# Reading side-chain swaps in a minibinder for ribosomal protein eL33

The starting design is a 65-residue minibinder that lays two helices against large ribosomal subunit protein eL33 from the TACK group of archaea.

Target sequence: MSITVLKGSTGIIINYRRAKHDQKTNEILIKFPGINSEKTAAKLIGKKIIWESPKGKRIKGKIVATHGKKGTLRARMEKGIPGEAIGGQVILY

Starting binder sequence: SWETVNRLEMIMGDIVGSMMELADSYPDGSREAETIERIAIKIHRGMKAEIEALAARVAAEEAAQ

Predicted starting complex, target first:
């Protein structure tokens, strides 16, 4: 498997990054299929992602750090994403 | 403050991301790519640990209010 996830690959938005009292809706946790270790996940740091709403609104973001040891990633989006985006997809571009 | 934590996390992403882009300019498995990735991962782990320590301190300060 290539160590680089190709453009167009999809990841899953797992949840918002932080608890409710200090939650910023532009901070999310994401996971890409096949990325299951911190070392592999770290290779995606700096890559750009996009989330598209059902109405076609696009919100861009960037992968900024690993989260934990199982391949979860922290991403920061340019704008807050709505709660219905949790469980949805982001796309590497 | 949380603003400082967030800005440092963005800076870390920029630094590590730039290094990973440099590594990508070399063939997979090349000596250059492996070296750059190794350095980038060490920087990432070090910066992440310090940013998490700061975040824990900010959270503790909020809990005390």
């Amino acid at each position: 498997m290539s160590i680089t996830v190709l453009k167009g690959s999809t990841g899953i938005i797992i949840n918002y990054r932080r608890a409710k009292h200090d939650q910023k809706t532009n901070e999310i946790l994401i996971k890409f299929p096949g990325i299951n270790s911190e070392k592999t996940a770290a290779k995606l740091i700096g890559k750009k992602i996009i989330w598209e709403s059902p109405k076609g609104k696009r919100i861009k973001g960037k992968i900024v750090a690993t989260h934990g040891k199982k391949g979860t990633l922290r991403a920061r989006m340019e704008k807050g994403i709505p709660g219905e985006a949790i469980g949805g997809q982001v796309i590497l571009y | 403050s949380w603003e400082t934590v967030n800005r440092l996390e963005m800076i870390m992403g920029d630094i590590v991301g730039s290094m990973m882009e440099l590594a990508d300019s070399y063939p997979d498995g090349s000596r250059e790519a492996e070296t750059i990735e190794r350095i980038a991962i060490k920087i990432h782990r070090g910066m992440k640990a310090e940013i998490e320590a700061l975040a824990a301190r900010v959270a503790a300060e909020e809990a005390a209010q």

On binder helix 1, Glu9 and Asp14 pair with basic target residues, while Val16 and Met20 rest against the target's Ile45 and Ala42. Binder helix 2 adds salt bridges and hydrogen bonds to the target's Thr66.

All structures and binding effects here are model predictions, so experiments might show something different. Each variant makes one swap in the binder and is compared with the working design, the best one so far.

## 1. Lys48→Arg

Q: What happens when Lys48, on helix 2, becomes arginine?

A: The swap is predicted to be strongly deleterious. Lys48 forms a salt bridge with the target's Glu38 and a hydrogen bond with Thr66, but with arginine the binder cannot be placed reliably. The charge is unchanged, so the broader guanidinium group probably fits poorly where lysine's compact tip sits. Lys48 stays.

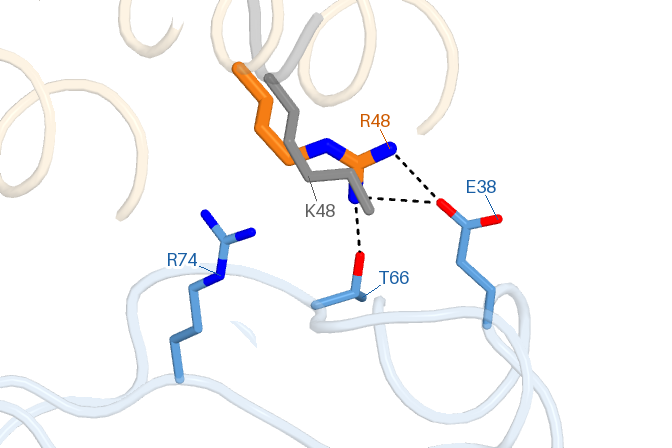
Lys48→Arg near target Glu38, Thr66 and Arg74, with the old side chain in gray, the new one in orange and target residues in blue. Only one of the repeated predictions is pictured each time, with dashes for its possible hydrogen bonds; the text follows the consensus of the predictions, so the two can differ.

## 2. Asn6→Glu

Q: How does the binder fare with glutamate replacing Asn6 on helix 1?

A: This change is predicted to be beneficial. Asn6 simply leans against the target's Arg76; Glu6 keeps that contact and forms salt bridges with Arg76 and Lys24. These seem to outweigh its closeness to the target's acidic Glu27 and the loss of binder Glu9's bridge to Arg76. Glu6 enters the working design.

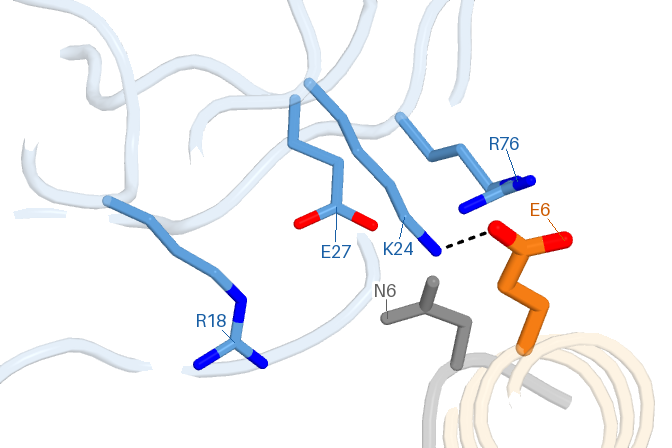
Asn6→Glu beside target Arg18, Lys24, Glu27 and Arg76.

## 3. Glu52→Ile

Q: What does isoleucine do in place of Glu52 on helix 2?

A: A strongly deleterious effect is predicted. Glu52 pairs with the target's Arg74, and the variant has no dependable binding arrangement. A branched hydrocarbon offers arginine neither an opposite charge nor a hydrogen bond acceptor, which likely explains the setback. The swap is dropped.

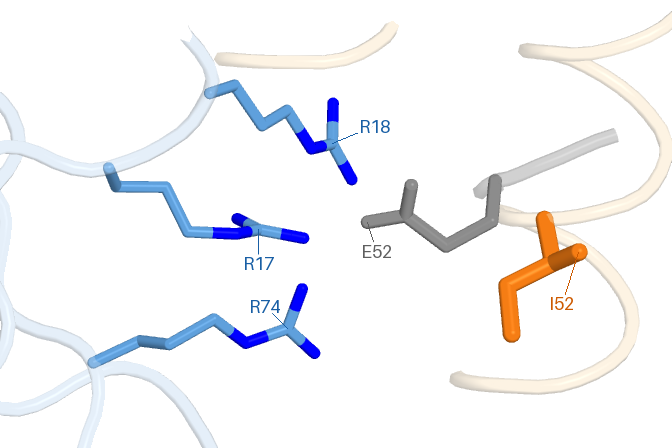
Glu52→Ile with target Arg17, Arg18 and Arg74.

## 4. His44→Tyr

Q: What follows from exchanging His44, on helix 2, for tyrosine?

A: Tyrosine is predicted to be highly deleterious. His44 nestles against the target's Ile45 and Ala65 and hydrogen-bonds to both the side chain and backbone of Thr66. With Tyr44, the binder's placement becomes uncertain. The longer ring probably cannot reproduce histidine's combination of close fit and well-positioned nitrogens, and His44 remains.

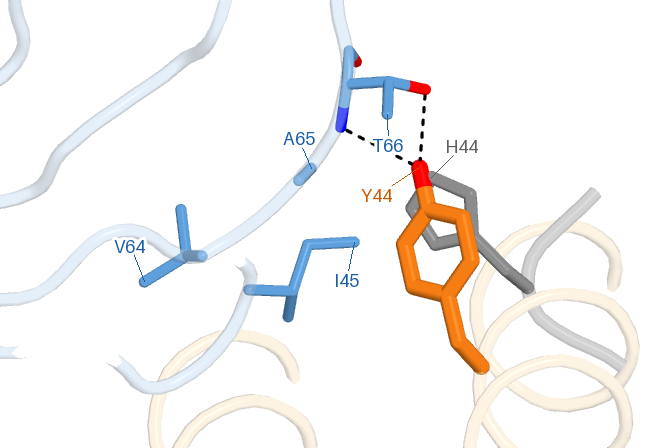
His44→Tyr among target Ile45, Val64, Ala65 and Thr66.

## 5. Glu52→Asp

Q: What is the effect of shortening Glu52 to aspartate?

A: The shorter residue is predicted to be beneficial. Both acids form a salt bridge with the target's Arg74, so the contacts alone do not explain the gain. Aspartate has one fewer rotatable bond and may give up less freedom when it pairs. Asp52 joins Glu6 in the working design.

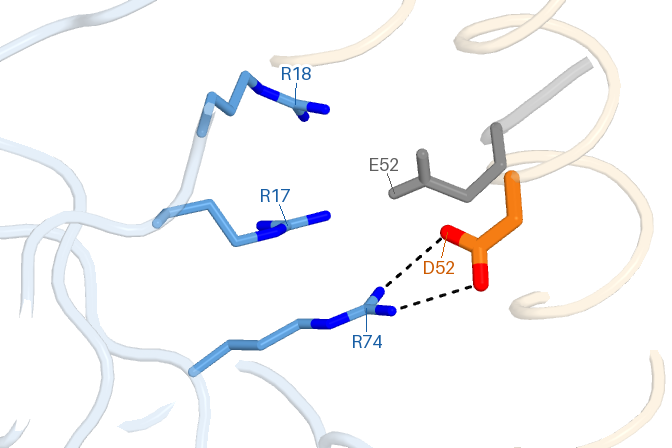
Glu52→Asp near target Arg17, Arg18 and Arg74.

## 6. Ile15→Thr

Q: How does threonine compare with Ile15 on helix 1?

A: The exchange is predicted to be neutral. Neither side chain makes lasting contact with the target, which may be why a more polar residue is tolerated. Elsewhere, binder Glu6 loses its contact and salt bridge with target Lys24, at no evident cost. The working design keeps Ile15.

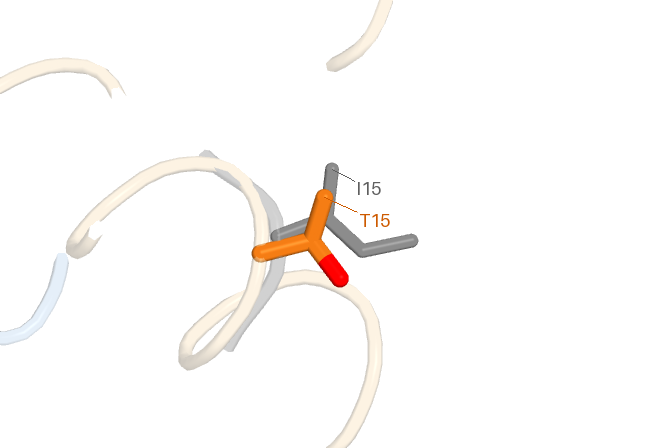
Ile15→Thr, with no target residue near enough to be drawn.

## 7. Val16→Phe

Q: What comes of putting phenylalanine at Val16 on helix 1?

A: This variant is predicted to be severely deleterious. Val16 makes a hydrophobic contact with the target's Ile45, whereas Phe16 leaves the complex without a trustworthy structure. Both residues are nonpolar, so the likely problem is a ring too bulky for the space. Val16 is retained.

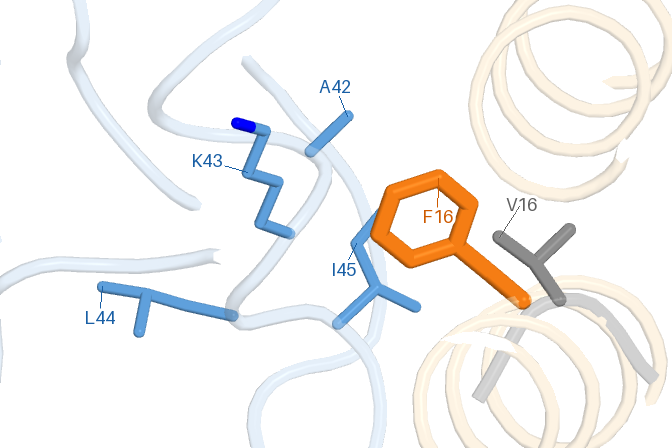
Val16→Phe laid onto the earlier design's pose, beside target Ala42, Lys43, Leu44 and Ile45.

## 8. Met12→Leu

Q: How does the design respond when Met12, on helix 1, becomes leucine?

A: The response is predicted to be strongly deleterious. Met12 only grazes the target's Val64 and Ala65, and Leu12 makes no consistent contact. So small a loss does not readily explain so large an effect, though methionine's flexible, unbranched chain may fit in a way leucine cannot. Met12 stays.

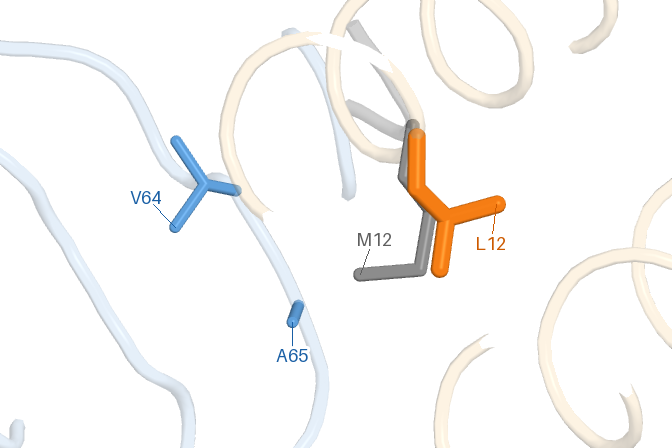
Met12→Leu next to target Val64 and Ala65.

## 9. Asp14→Tyr

Q: What if tyrosine takes the place of Asp14 on helix 1?

A: The prediction is strongly deleterious. Asp14 forms a salt bridge with the target's Lys62, and the tyrosine variant settles into no convincing position. The swap removes a charge and adds bulk at once, so either could be responsible. It is not carried forward.

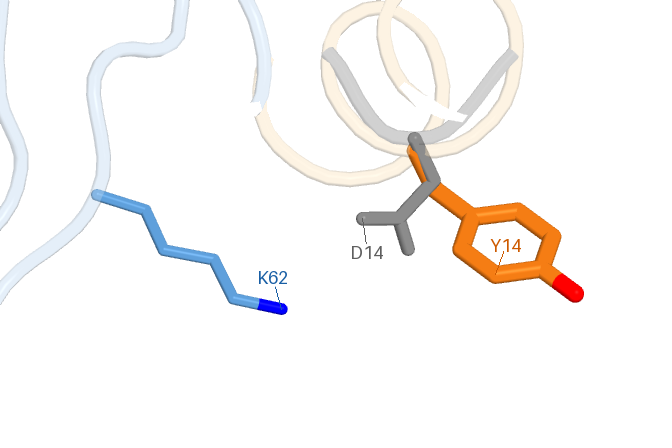
Asp14→Tyr with target Lys62.

## 10. Glu37→Thr

Q: What results from changing Glu37, on helix 2, to threonine?

A: Threonine is predicted to be deleterious. Glu37 makes a salt bridge with the target's Lys43, which the short, uncharged Thr37 merely brushes. Losing the charge pair is the likely cost, and the working design keeps Glu37.

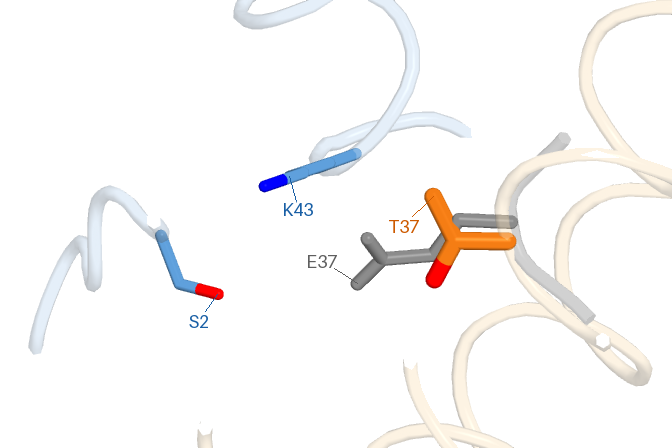
Glu37→Thr near target Ser2 and Lys43.

## 11. Glu37→Met

Q: And what does methionine do at position 37?

A: It is predicted to be strongly deleterious. Met37 is long enough to lie against the target's Lys43 but cannot replace the salt bridge. Together with the threonine result, this suggests that the position needs charge more than mere contact. The contacts do not show why methionine fares worse than threonine. Glu37 again remains.

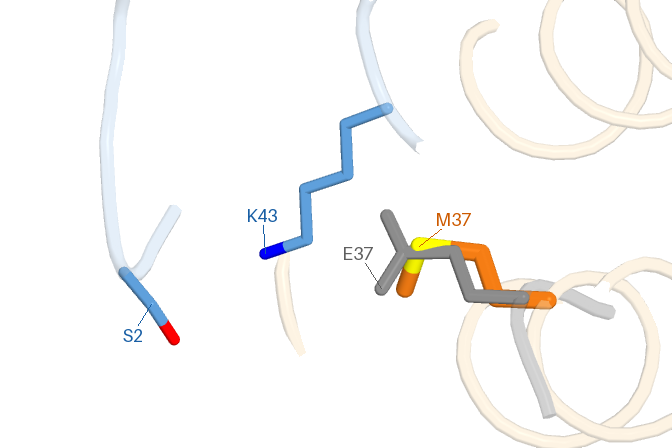
Glu37→Met near target Ser2 and Lys43.

## 12. Glu9→Asn

Q: How does asparagine perform in place of Glu9 on helix 1?

A: A severely deleterious outcome is predicted. In the working design, Glu9 bridges to the target's Arg17 and Arg74 and rests against Val64. With Asn9, no reliable complex emerges. Asparagine is both shorter and uncharged, so it presumably cannot engage these arginines as glutamate does. Glu9 is kept.

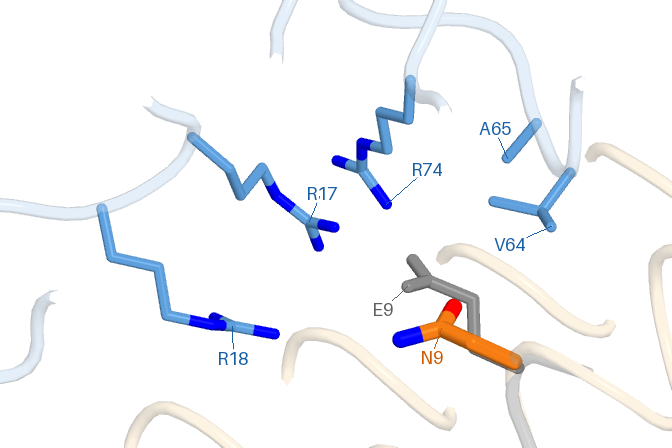
Glu9→Asn laid onto the earlier design's pose, among target Arg17, Arg18, Val64, Ala65 and Arg74.

## 13. Asp52→Asn

Q: What happens when Asp52 becomes its amide, asparagine?

A: This swap is predicted to be highly deleterious. The salt bridge to the target's Arg74 gives way to glancing contact with Arg17 and Arg74. Other contacts go too: binder Trp2 with target Arg18, binder Glu9 with target Val64, and binder Lys48 with target Arg74.

Because the two side chains are almost the same size, charge is the probable cause. That fits the whole series at this position, where both acids do far better than either uncharged residue. Asp52 stays.

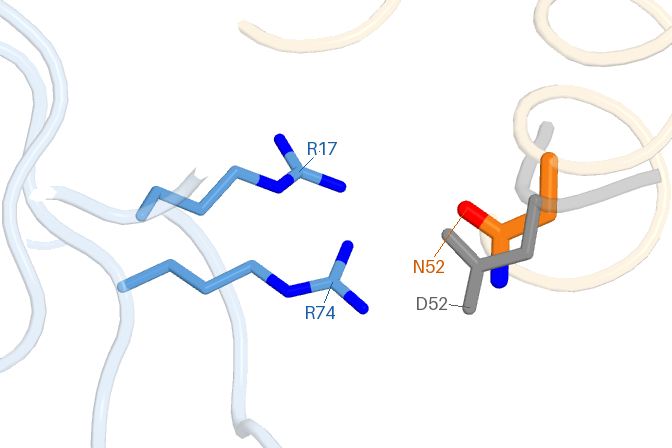
Asp52→Asn beside target Arg17 and Arg74.

## 14. Glu6→Lys

Q: What is the outcome of replacing Glu6 with lysine?

A: Reversing the charge is predicted to be strongly deleterious. Glu6 pairs with the target's Lys24 and Arg76, while the Lys6 variant cannot be positioned with confidence. Repulsion from those basic residues probably outweighs any attraction to target Glu27, consistent with the order here of glutamate, then asparagine, then lysine. Glu6 is retained.

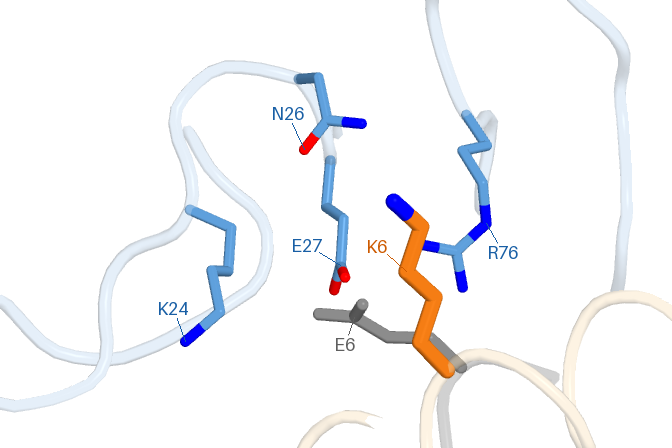
Glu6→Lys with target Lys24, Asn26, Glu27 and Arg76.

## 15. Asp28→Met

Q: What does methionine do at Asp28, in the loop between the helices?

A: Its effect is predicted to be neutral. In the working design, Asp28 touches Met1 and Ser2 at the target's N-terminus, whereas Met28 has no persistent partner. That peripheral contact therefore seems to contribute little. With nothing gained, the swap is set aside.

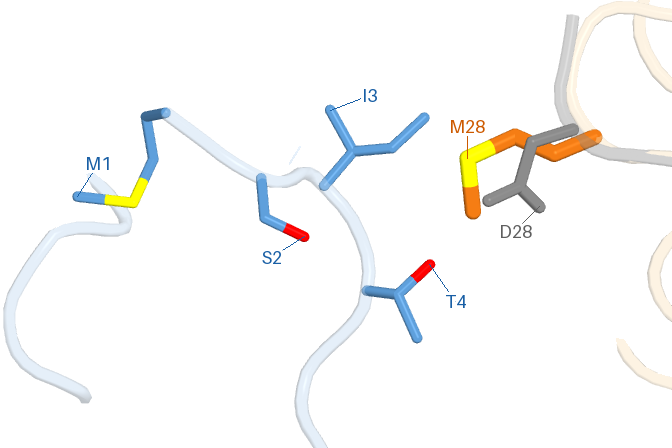
Asp28→Met near target Met1, Ser2, Ile3 and Thr4.

## 16. Asp28→Lys

Q: How does lysine fare at the same loop position?

A: Lysine is predicted to be beneficial. It trades aspartate's contact with target Met1 and Ser2 for a light touch on Ser2 and Thr4. Meanwhile, binder Glu6 loses its contact and salt bridge with target Lys24 but also moves clear of target Glu27.

These shifts do not clearly explain the gain. Removing the acid seems insufficient, since methionine does that too. Lys28 enters the working design.

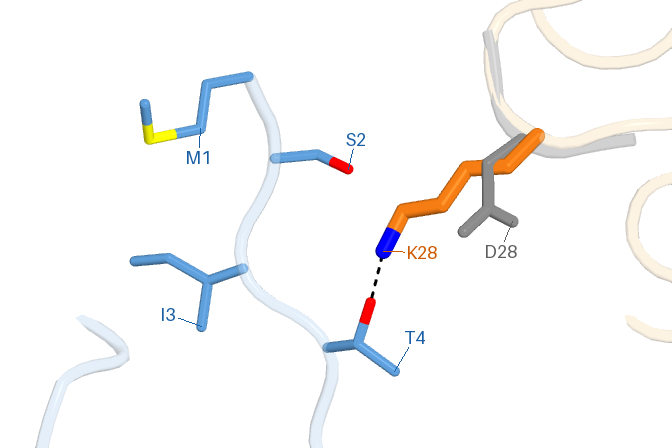
Asp28→Lys near target Met1, Ser2, Ile3 and Thr4.

## The best design overall

The best design carries Asn6→Glu, Asp28→Lys and Glu52→Asp. It is predicted to be a large improvement on the start, and its interface is modelled with confidence.

Final binder sequence: SWETVERLEMIMGDIVGSMMELADSYPKGSREAETIERIAIKIHRGMKAEIDALAARVAAEEAAQ

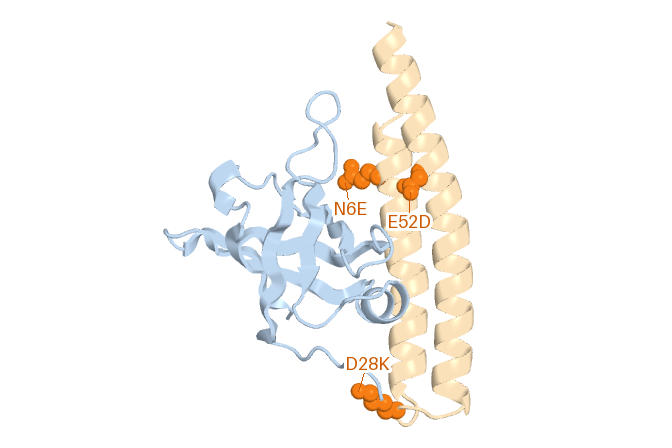
The whole final complex, with the target in pale blue, the binder in pale orange and the side chains that differ from the start as orange spheres.

## What this target wants from a binder

The predictions favor acids facing the target's basic residues. In the final model, binder Glu9 pairs with target Arg17 and Arg76, Asp52 with Arg17 and Arg74, Asp14 with Lys62, and Glu37 with Lys43. Glutamate is also preferred at binder position 6, although it ends up resting against Arg76 without a salt bridge.

They also favor keeping particular shapes: a small hydrophobic Val16 against target Ile45, a flexible Met12, and His44 and Lys48 hydrogen-bonding to target Thr66. Binder Trp2, Met10, Met20, Ile41 and Arg45 contribute contacts as well, but go untested. Positions 15 and 28 appear more forgiving, with lysine preferred at 28.

The predictions argue against uncharged residues at binder positions 9, 14, 37 and 52, a positive charge at 6, and larger side chains at 16, 44 and 48. Even conservative-looking swaps, such as methionine to leucine or lysine to arginine, can carry a large predicted cost against this target.